The target is immunity protein Imm1.

Target sequence: MTFRSKETLDAWIEEFQQFGYPLVVKVIPQDGSLGRDTGLVGITMMNAQTVTYIEPDVPGGNTWRITFESRDTDLRLGAGGALALSTELAMVSALCAFLETKSHAFVGEDPADADELRPD

Starting nanobody, numbered sequentially like the target: QVQLVESGGGLVQAGDSLTLSCAASGRADFINSIGWFRQHPGKEREFVASINWEGGSTYYADSVKGRFTISRDDVKNMVYLQMNSLKPEDTAVYYCAALLGYTISTDSQDYGYWGQGTQVTVSS

The two are predicted to dock like this:
Amino acid sequence: MTFRSKETLDAWIEEFQQFGYPLVVKVIPQDGSLGRDTGLVGITMMNAQTVTYIEPDVPGGNTWRITFESRDTDLRLGAGGALALSTELAMVSALCAFLETKSHAFVGEDPADADELRPD
Amino acid sequence: QVQLVESGGGLVQAGDSLTLSCAASGRADFINSIGWFRQHPGKEREFVASINWEGGSTYYADSVKGRFTISRDDVKNMVYLQMNSLKPEDTAVYYCAALLGYTISTDSQDYGYWGQGTQVTVSS
């Protein structure tokens, strides 16, 4: 199980943002006990108004999944809003793929592994 | 899920004061602002006031400016609506709602998460 600290996730997000995507992203702290990652990757969706985040499919795994949580009300968009939402979704997809690439290359920071870190 | 729960409604006399509370829980970290809306019998919900999560900027409908004050306690994830100098025209069901993508909107359709509502009745 690969542990990813909040500092690691913040650094990955900062690197992604250098690509110039106008996506509002932050790491939302979570309990990292038992070797789990210390945060969710939260996304502000301007055109969906719903809680949206990216997290590993399984704790410490290399596959990430995007969650669009349910709303209390229907989402109603005009054509322009739908186009803007499709642009946001493309950027969210790119971020998710980026996180997977970083995860596949990452050597964990588990304190139990600190003395014996190994290169790929 | 963002969960919102209103409290503090009731029956008061014209000229009285009342404080409404809105408790946010669940995915409250995603909230950009909290708005208060009210619904008069047979009418659509109308904007009352809002407060931004960051910076604490406040916005008010013209009908309540100078009488109502919105504030928050970010440690408790609570938003308060202090209603002073209440009038019979303020009688309505009051709802709090969460806005995730915008810093302000007076359009109730932009708000994705709502409380159950609390009744405020102002008798003459």
């Amino acid at each position: 199980m690969t542990f990813r600290s909040k500092e690691t996730l913040d650094a990955w997000i900062e690197e992604f943002q250098q690509f110039g995507y106008p996506l509002v992203v932050k790491v939302i702290p979570q309990d990292g006990s038992l070797g789990r990652d210390t945060g969710l990757v939260g996304i502000t969706m301007m055109n969906a108004q719903t809680v949206t985040y990216i997290e590993p499919d399984v704790p410490g795994g290399n596959t990430w999944r995007i969650t669009f949580e349910s709303r209390d009300t229907d989402l109603r968009l005009g054509a322009g809003g739908a186009l803007a939402l499709s642009t946001e979704l493309a950027m969210v997809s790119a971020l998710c793929a980026f996180l997977e690439t970083k995860s596949h290359a990452f050597v964990g920071e588990d304190p139990a592994d600190a003395d014996e870190l190994r290169p790929d | 899920q963002v969960q919102l729960v209103e409290s503090g409604g009731g029956l008061v006399q014209a000229g009285d004061s009342l404080t409404l509370s809105c408790a946010a829980s669940g995915r409250a970290d995603f909230i950009n602002s909290i708005g208060w809306f009210r619904q008069h019998p047979g009418k659509e919900r109308e904007f009352v006031a809002s407060i931004n999560w960051e910076g604490g900027s406040t916005y008010y409908a013209d009908s309540v400016k100078g009488r109502f004050t919105i504030s928050r306690d970010d440690v408790k994830n609570m938003v308060y609506l202090q209603m002073n100098s209440l009038k019979p025209e303020d009688t309505a069901v009051y709802y709090c709602a969460a806005l995730l993508g915008y810093t302000i909107s007076t359009d109730s359709q932009d708000y994705g998460y709502w409380g159950q509502g609390t009744q405020v009745t102002v008798s003459s």

All structures and binding outcomes here come from computation, with nothing measured by experiment.

What does Leu100Asp + Tyr113Leu do to the starting nanobody, the first template? The pair is predicted to weaken binding greatly. In the template, these CDR3 residues both rest against the target's Thr50 and Val51, and Tyr113 hydrogen-bonds to Thr50 and the target backbone. The variant cannot be placed reliably. A charge on a partly nonpolar patch or the missing tyrosine could be responsible, and the template stays.

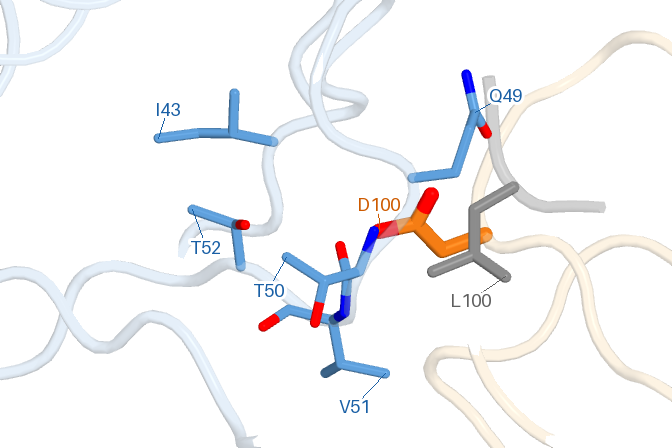
Leu100Asp beside target Gln49, Thr50 and Val51, with the old side chain gray, the new one orange and the target's residues blue. These views use one predicted model apiece and draw its polar contacts as dashes; a bond that most other predictions lack is treated as absent in the text.

How does Gly55Ser + Gln109Arg compare with the template? Predicted binding is essentially unchanged. Binder position 55, in CDR2, has no lasting contact with the target as either residue. In CDR3, Gln109 only grazes the target's Arg71, and arginine finds no stable partner. Both sites seem peripheral, and neither mutation is kept.

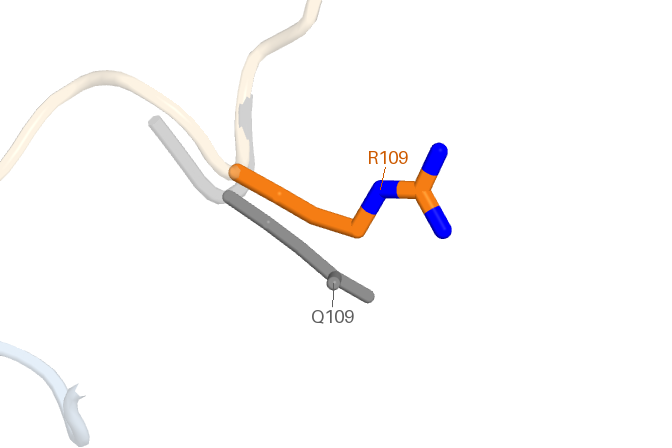
Gln109Arg, with no target residue near enough to be drawn.

What follows from Phe30Ser + Tyr102Arg? A large loss of binding is predicted. The binder's Phe30, in CDR1, lies across target Ile28, Gly42, Val51, Thr52 and Tyr53, while Tyr102 in CDR3 leans on Met46 and Gln49. No dependable arrangement emerges for the variant, which is dropped. Serine is probably too small and polar to cover the phenylalanine's site, though the arginine may also contribute.

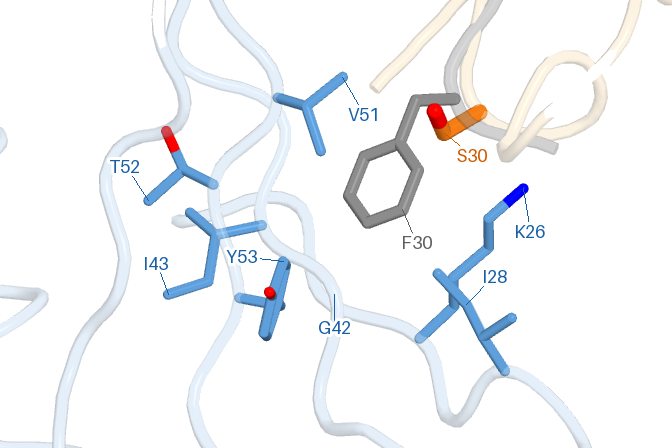
Phe30Ser overlaid on the template's pose, near target Ile28, Gly42, Val51 and Tyr53.

What happens with Gly112Pro alone? It is predicted to strengthen binding. The CDR3 glycine offered only a backbone hydrogen bond to the target's Asp72. Proline preserves that bond and sets its ring against Gln49 and Arg71. The binder's Leu99 also reaches target Gln49 and its Gln109 bonds to Arg76, although Tyr113 lets go of Thr50. Added packing and a stiffer loop plausibly explain the gain, and this variant becomes the template.

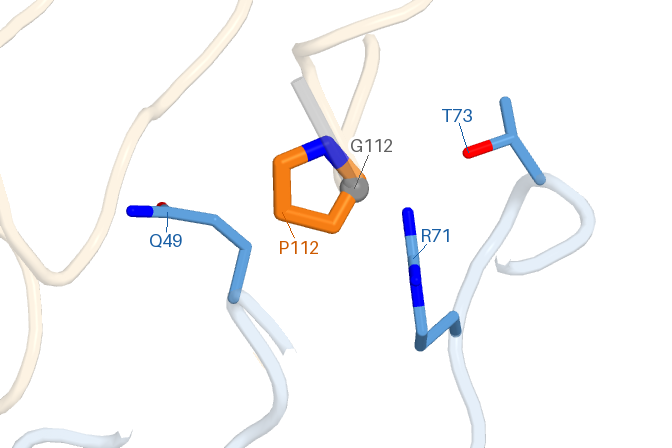
Gly112Pro with target Gln49, Arg71 and Thr73.

How does Asp29Glu + Phe30Tyr fare in CDR1? Binding is predicted to weaken. Asp29 had a backbone hydrogen bond with the target's Lys26 and sat against Ile28, whereas glutamate merely brushes Ile28. Tyrosine at 30 adds a hydrogen bond to the backbone of target Thr52 but gives up Gly42 and Tyr53. These chemically modest changes appear to loosen a close fit, and the pair is set aside.

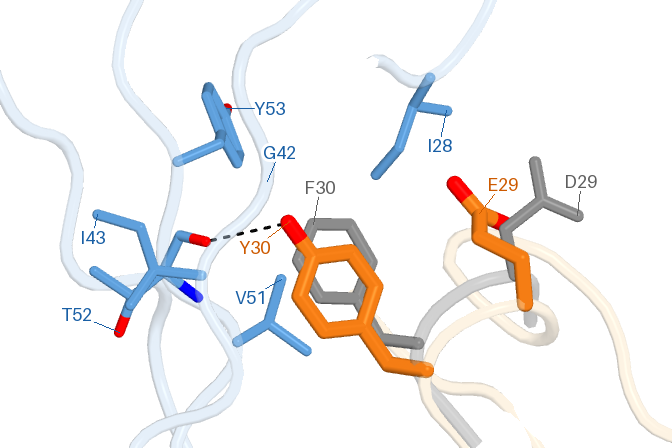
Phe30Tyr and Asp29Glu, with target Ile28, Gly42, Thr52 and Tyr53.

What is the effect of Tyr111Ser + Tyr113Lys in CDR3? The prediction is weaker binding. Serine lacks Tyr111's backbone hydrogen bond to the target's Thr73. Lysine forms a salt bridge with target Asp72, but Tyr113's packing against Val51 and Arg71 disappears, as do its bonds to the Val51 and Ser70 backbone. The binder's Leu99 and Pro112 also lose packing. The salt bridge and new contacts from binder Tyr102 and Asp110 apparently cannot compensate, so the template stands.

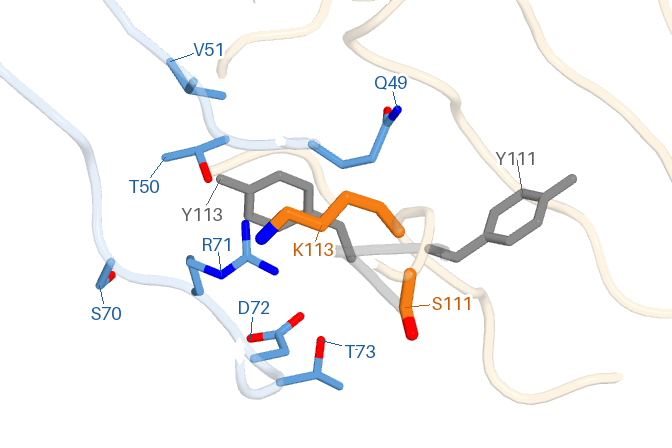
Tyr113Lys and Tyr111Ser, with target Val51, Ser70, Arg71, Asp72 and Thr73.

What does Leu99Phe + Gly101Ile bring to CDR3? Together they are predicted to strengthen binding. Phenylalanine lies against the target's Gln49, as leucine did. Isoleucine retains the glycine's backbone hydrogen bond to Gln49 and adds side-chain contact with both Gln49 and Met46, whose flexible, nonpolar side chain is a natural partner. Fuller coverage of this target loop is a likely reason, though the round cannot divide the credit. Both mutations enter the template.

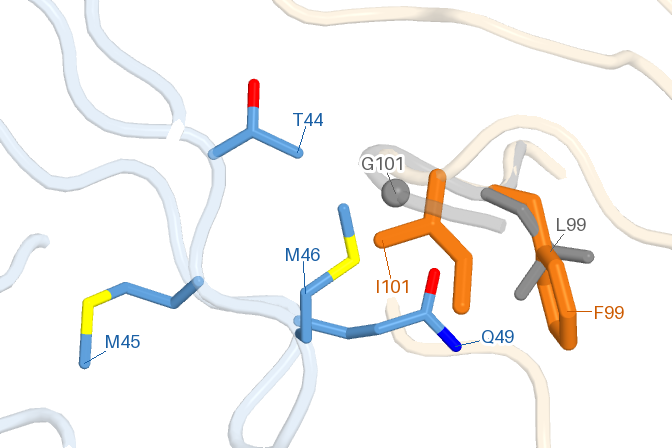
Gly101Ile and Leu99Phe, with target Thr44, Met46 and Gln49.

Where does Leu100Phe + Tyr111Phe leave the design? Predicted binding falls sharply. Yet binder position 100 still meets target Gln49, Thr50 and Val51, and position 111 keeps its backbone bond to Thr73. Elsewhere, the binder's Arg27 loses packing against Glu69, while Tyr113 gains contact with Thr50 and Ser70. The contacts do not explain so large a drop. The variant is discarded.

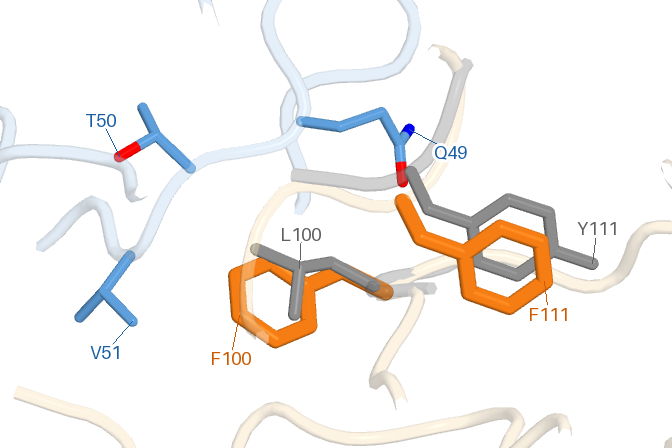
Leu100Phe and Tyr111Phe, with target Gln49, Thr50 and Val51.

What if Phe99Leu + Pro112Gly restores two starting residues while Ile101 remains? This is predicted to weaken binding substantially. Leucine now only skims the target's Gln49. Glycine keeps the backbone bond to Asp72 but loses proline's packing against Gln49 and Arg71, along with the backbone bond to Thr73 seen in the template. The binder's Ile101 and Gln109 also lose their bonds to Gln49 and Arg76, respectively. Ile101 seems to need support from the surrounding loop, and Phe99 and Pro112 stay.

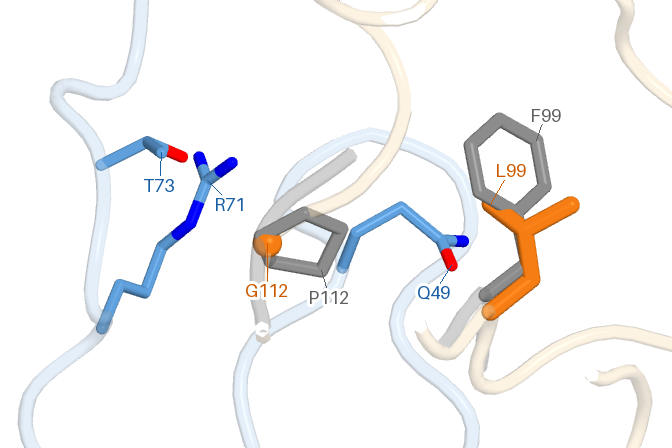
Pro112Gly and Phe99Leu, with target Gln49, Arg71 and Thr73.

What does Phe30Ile do by itself? Much weaker binding is predicted. Isoleucine still reaches target Ile28, Val51 and Tyr53, but not Gly42 or Thr52. Nearby, the binder's Arg27 loses its hydrogen bond to Tyr53 and its salt bridge with Glu69. Being hydrophobic is evidently not enough. Together with the serine and tyrosine variants, this suggests a site suited to a flat, unsubstituted ring, which can lie over the space a glycine leaves open. Phe30 is retained.

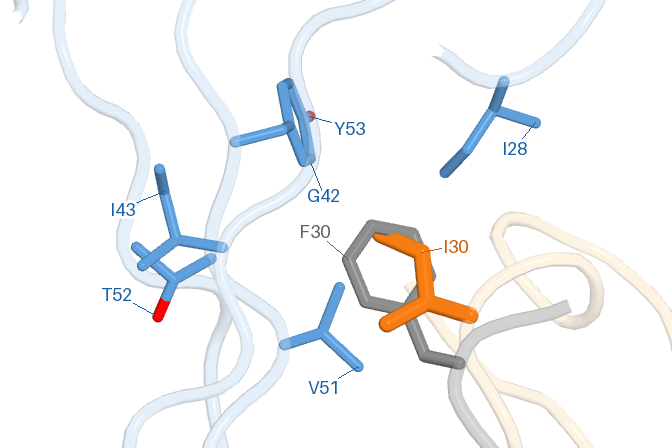
Phe30Ile among target Ile28, Gly42, Val51, Thr52 and Tyr53.

How does the template respond to Phe99Ala? The mutation is predicted to weaken binding. Alanine hardly reaches the target's Gln49, where the ring had rested. The binder's Asp110 gains a backbone bond to Gln49, but Gln109 loses Arg76, Tyr111 loses Thr73 and Pro112 comes off Arg71. Bulk at 99 may therefore help position the rest of CDR3, and phenylalanine stays.

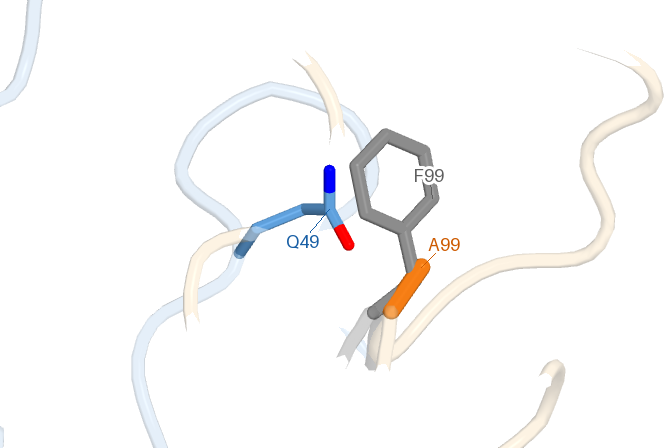
Phe99Ala beside target Gln49.

What comes of Leu100Arg? Binding is predicted to weaken markedly. Leucine fitted against target Gln49, Thr50 and Val51, with a backbone bond to Gln49. Arginine makes only glancing contact with Ile43, Thr44 and Gln49, and the nanobody shifts. The binder's Asp29, Pro112 and Tyr113 lose hydrogen bonds to Lys26, Thr73 and Ser70, respectively. A compact, uncharged side chain seems needed here, consistent with the earlier pairs containing aspartate or phenylalanine. The template keeps Leu100.

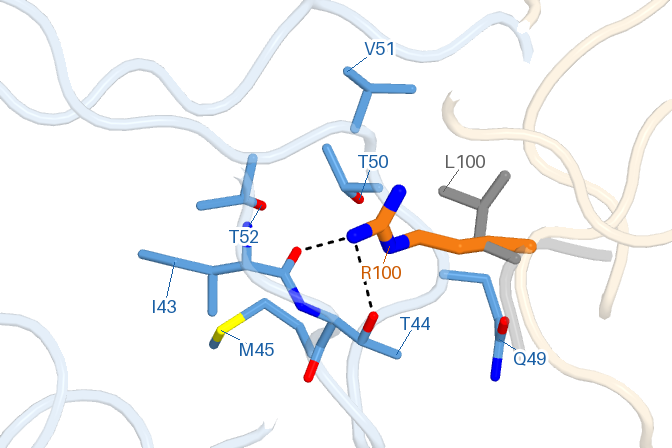
Leu100Arg with target Ile43, Thr44, Gln49, Thr50 and Val51.

What is the result of Arg27Ile + Tyr111His? The model predicts far weaker binding. Arg27, in CDR1, lies along the target's Val51 and Tyr53, hydrogen-bonds to Tyr53 and pairs with Glu69, while Tyr111 bonds to Thr73 through its backbone. The variant has no trustworthy placement and is not kept. Isoleucine cannot supply arginine's polar interactions, a plausible cause, but the histidine's share is unknown.

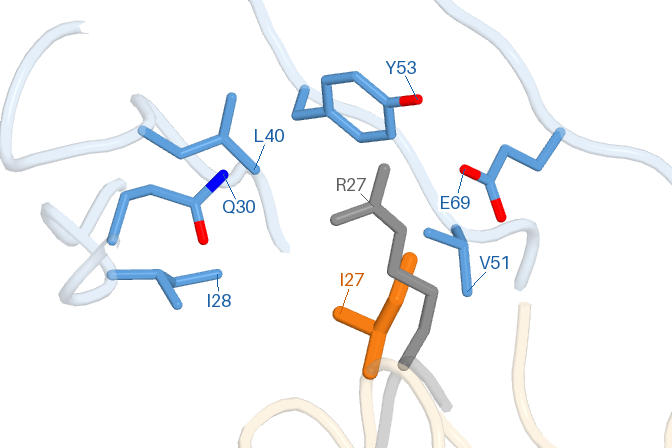
Arg27Ile superimposed on the template's pose, near target Val51, Tyr53 and Glu69.

How does Asp29Phe + Pro112Leu turn out? A steep decline in binding is predicted. The mutations remove the aspartate beside target Lys26 and Ile28, and the proline that contacts Gln49 and Arg71 while bonding to the Asp72 and Thr73 backbone. The modelled complex is too uncertain to read new contacts from. Leucine may fail to hold the loop as proline does, or phenylalanine may not suit the spot by the lysine. Neither is carried forward.

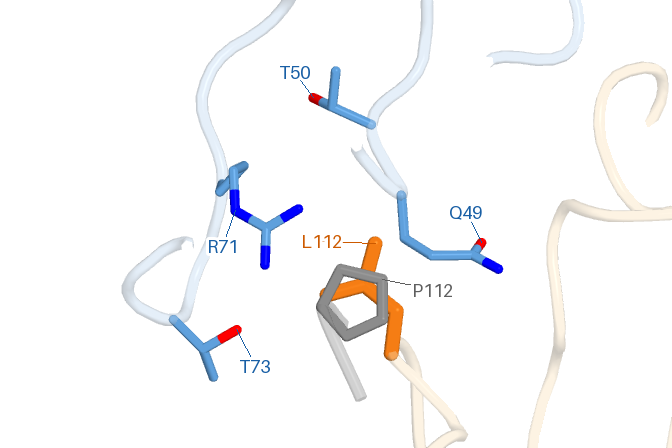
Pro112Leu with target Gln49, Thr50, Arg71 and Thr73.

What do the rings of Arg27Tyr + Ile101Trp do? They are predicted to weaken binding. Tyrosine keeps arginine's packing and adds target Leu40, but forfeits the Glu69 salt bridge and the Tyr53 hydrogen bond. Tryptophan spreads along target Met46 to Gln49 and bonds to the Met45 backbone, while isoleucine's backbone bond to Gln49 is lost. The binder's Pro112 and Tyr113 also lose bonds to Thr73 and Ser70, respectively. Broader contact seems a poor trade for these polar interactions, and the template is unchanged.

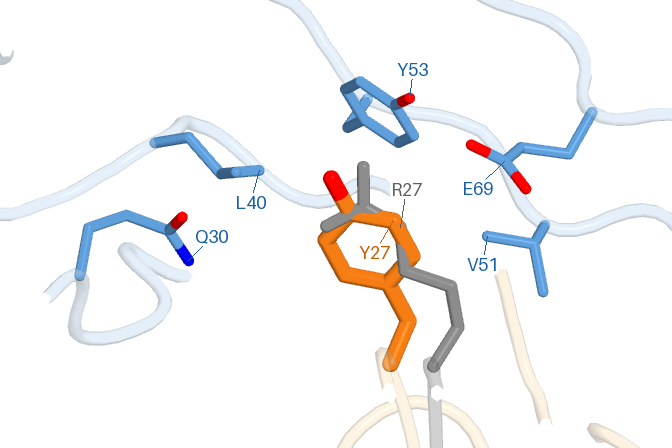
Arg27Tyr with target Leu40, Val51, Tyr53 and Glu69.

What changes with Ala28Ile + Tyr102Pro? Stronger binding is predicted. Binder position 28, in CDR1, makes no persistent target contact before or after. Tyr102 no longer has one in this template either, whereas proline settles against the target's Met46. The binder's Asp110 and Tyr113 gain hydrogen bonds to Gln49 and Thr50, respectively, while Arg27 loses packing against Glu69 and Gln109 loses its Arg76 bond. Proline may shape CDR3 favorably, but an indirect effect of the isoleucine cannot be excluded. Both are kept.

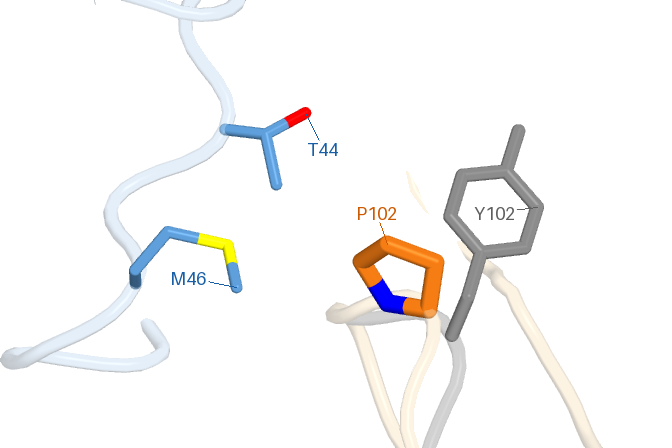
Tyr102Pro beside target Thr44 and Met46.

The best design overall carries Ala28Ile + Leu99Phe + Gly101Ile + Tyr102Pro + Gly112Pro. It is predicted to bind far more strongly than the starting nanobody, with a confidently modelled interface.

Final sequence: QVQLVESGGGLVQAGDSLTLSCAASGRIDFINSIGWFRQHPGKEREFVASINWEGGSTYYADSVKGRFTISRDDVKNMVYLQMNSLKPEDTAVYYCAAFLIPTISTDSQDYPYWGQGTQVTVSS

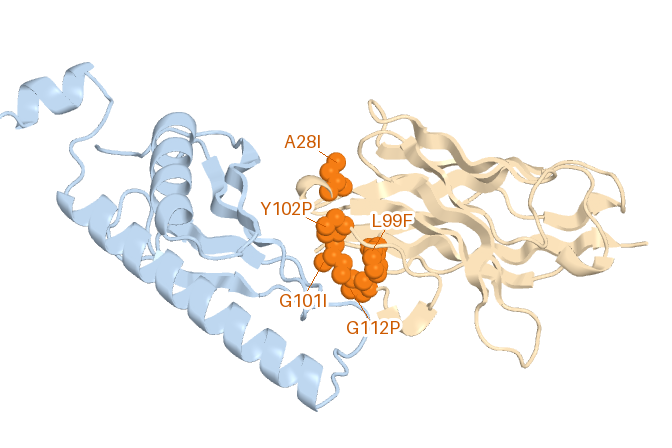
The final complex, with the target pale blue, the binder pale orange and side chains that differ from the start as orange spheres.

What does Imm1 want from a binder? On its strands, the predictions favor phenylalanine at binder position 30, covering target Ile28, Gly42 and Val51 through Tyr53. Arginine at 27 supplies both packing and a charge partner for Glu69, and Asp29 sits by Lys26. The evidence for those two comes only from paired mutations.

Around the target's Met46 to Val51, the predictions favor nonpolar CDR3 side chains of fitting size: a bulky Phe99, a compact Leu100, and Ile101 and Pro102 against Met46, with backbone hydrogen bonds to Gln49. Along target Ser70 to Thr73, they favor proline at 112 and tyrosine at 113, with the binder's backbone bonding to Asp72 and Thr73. The unmutated framework residues Gln1 and Trp114 also hold this loop.

The predictions argue against replacing binder Phe30, placing a charge at 100, shrinking 99 or removing Pro112. They also caution against adding rings or a salt bridge at the expense of existing hydrogen bonds and close packing.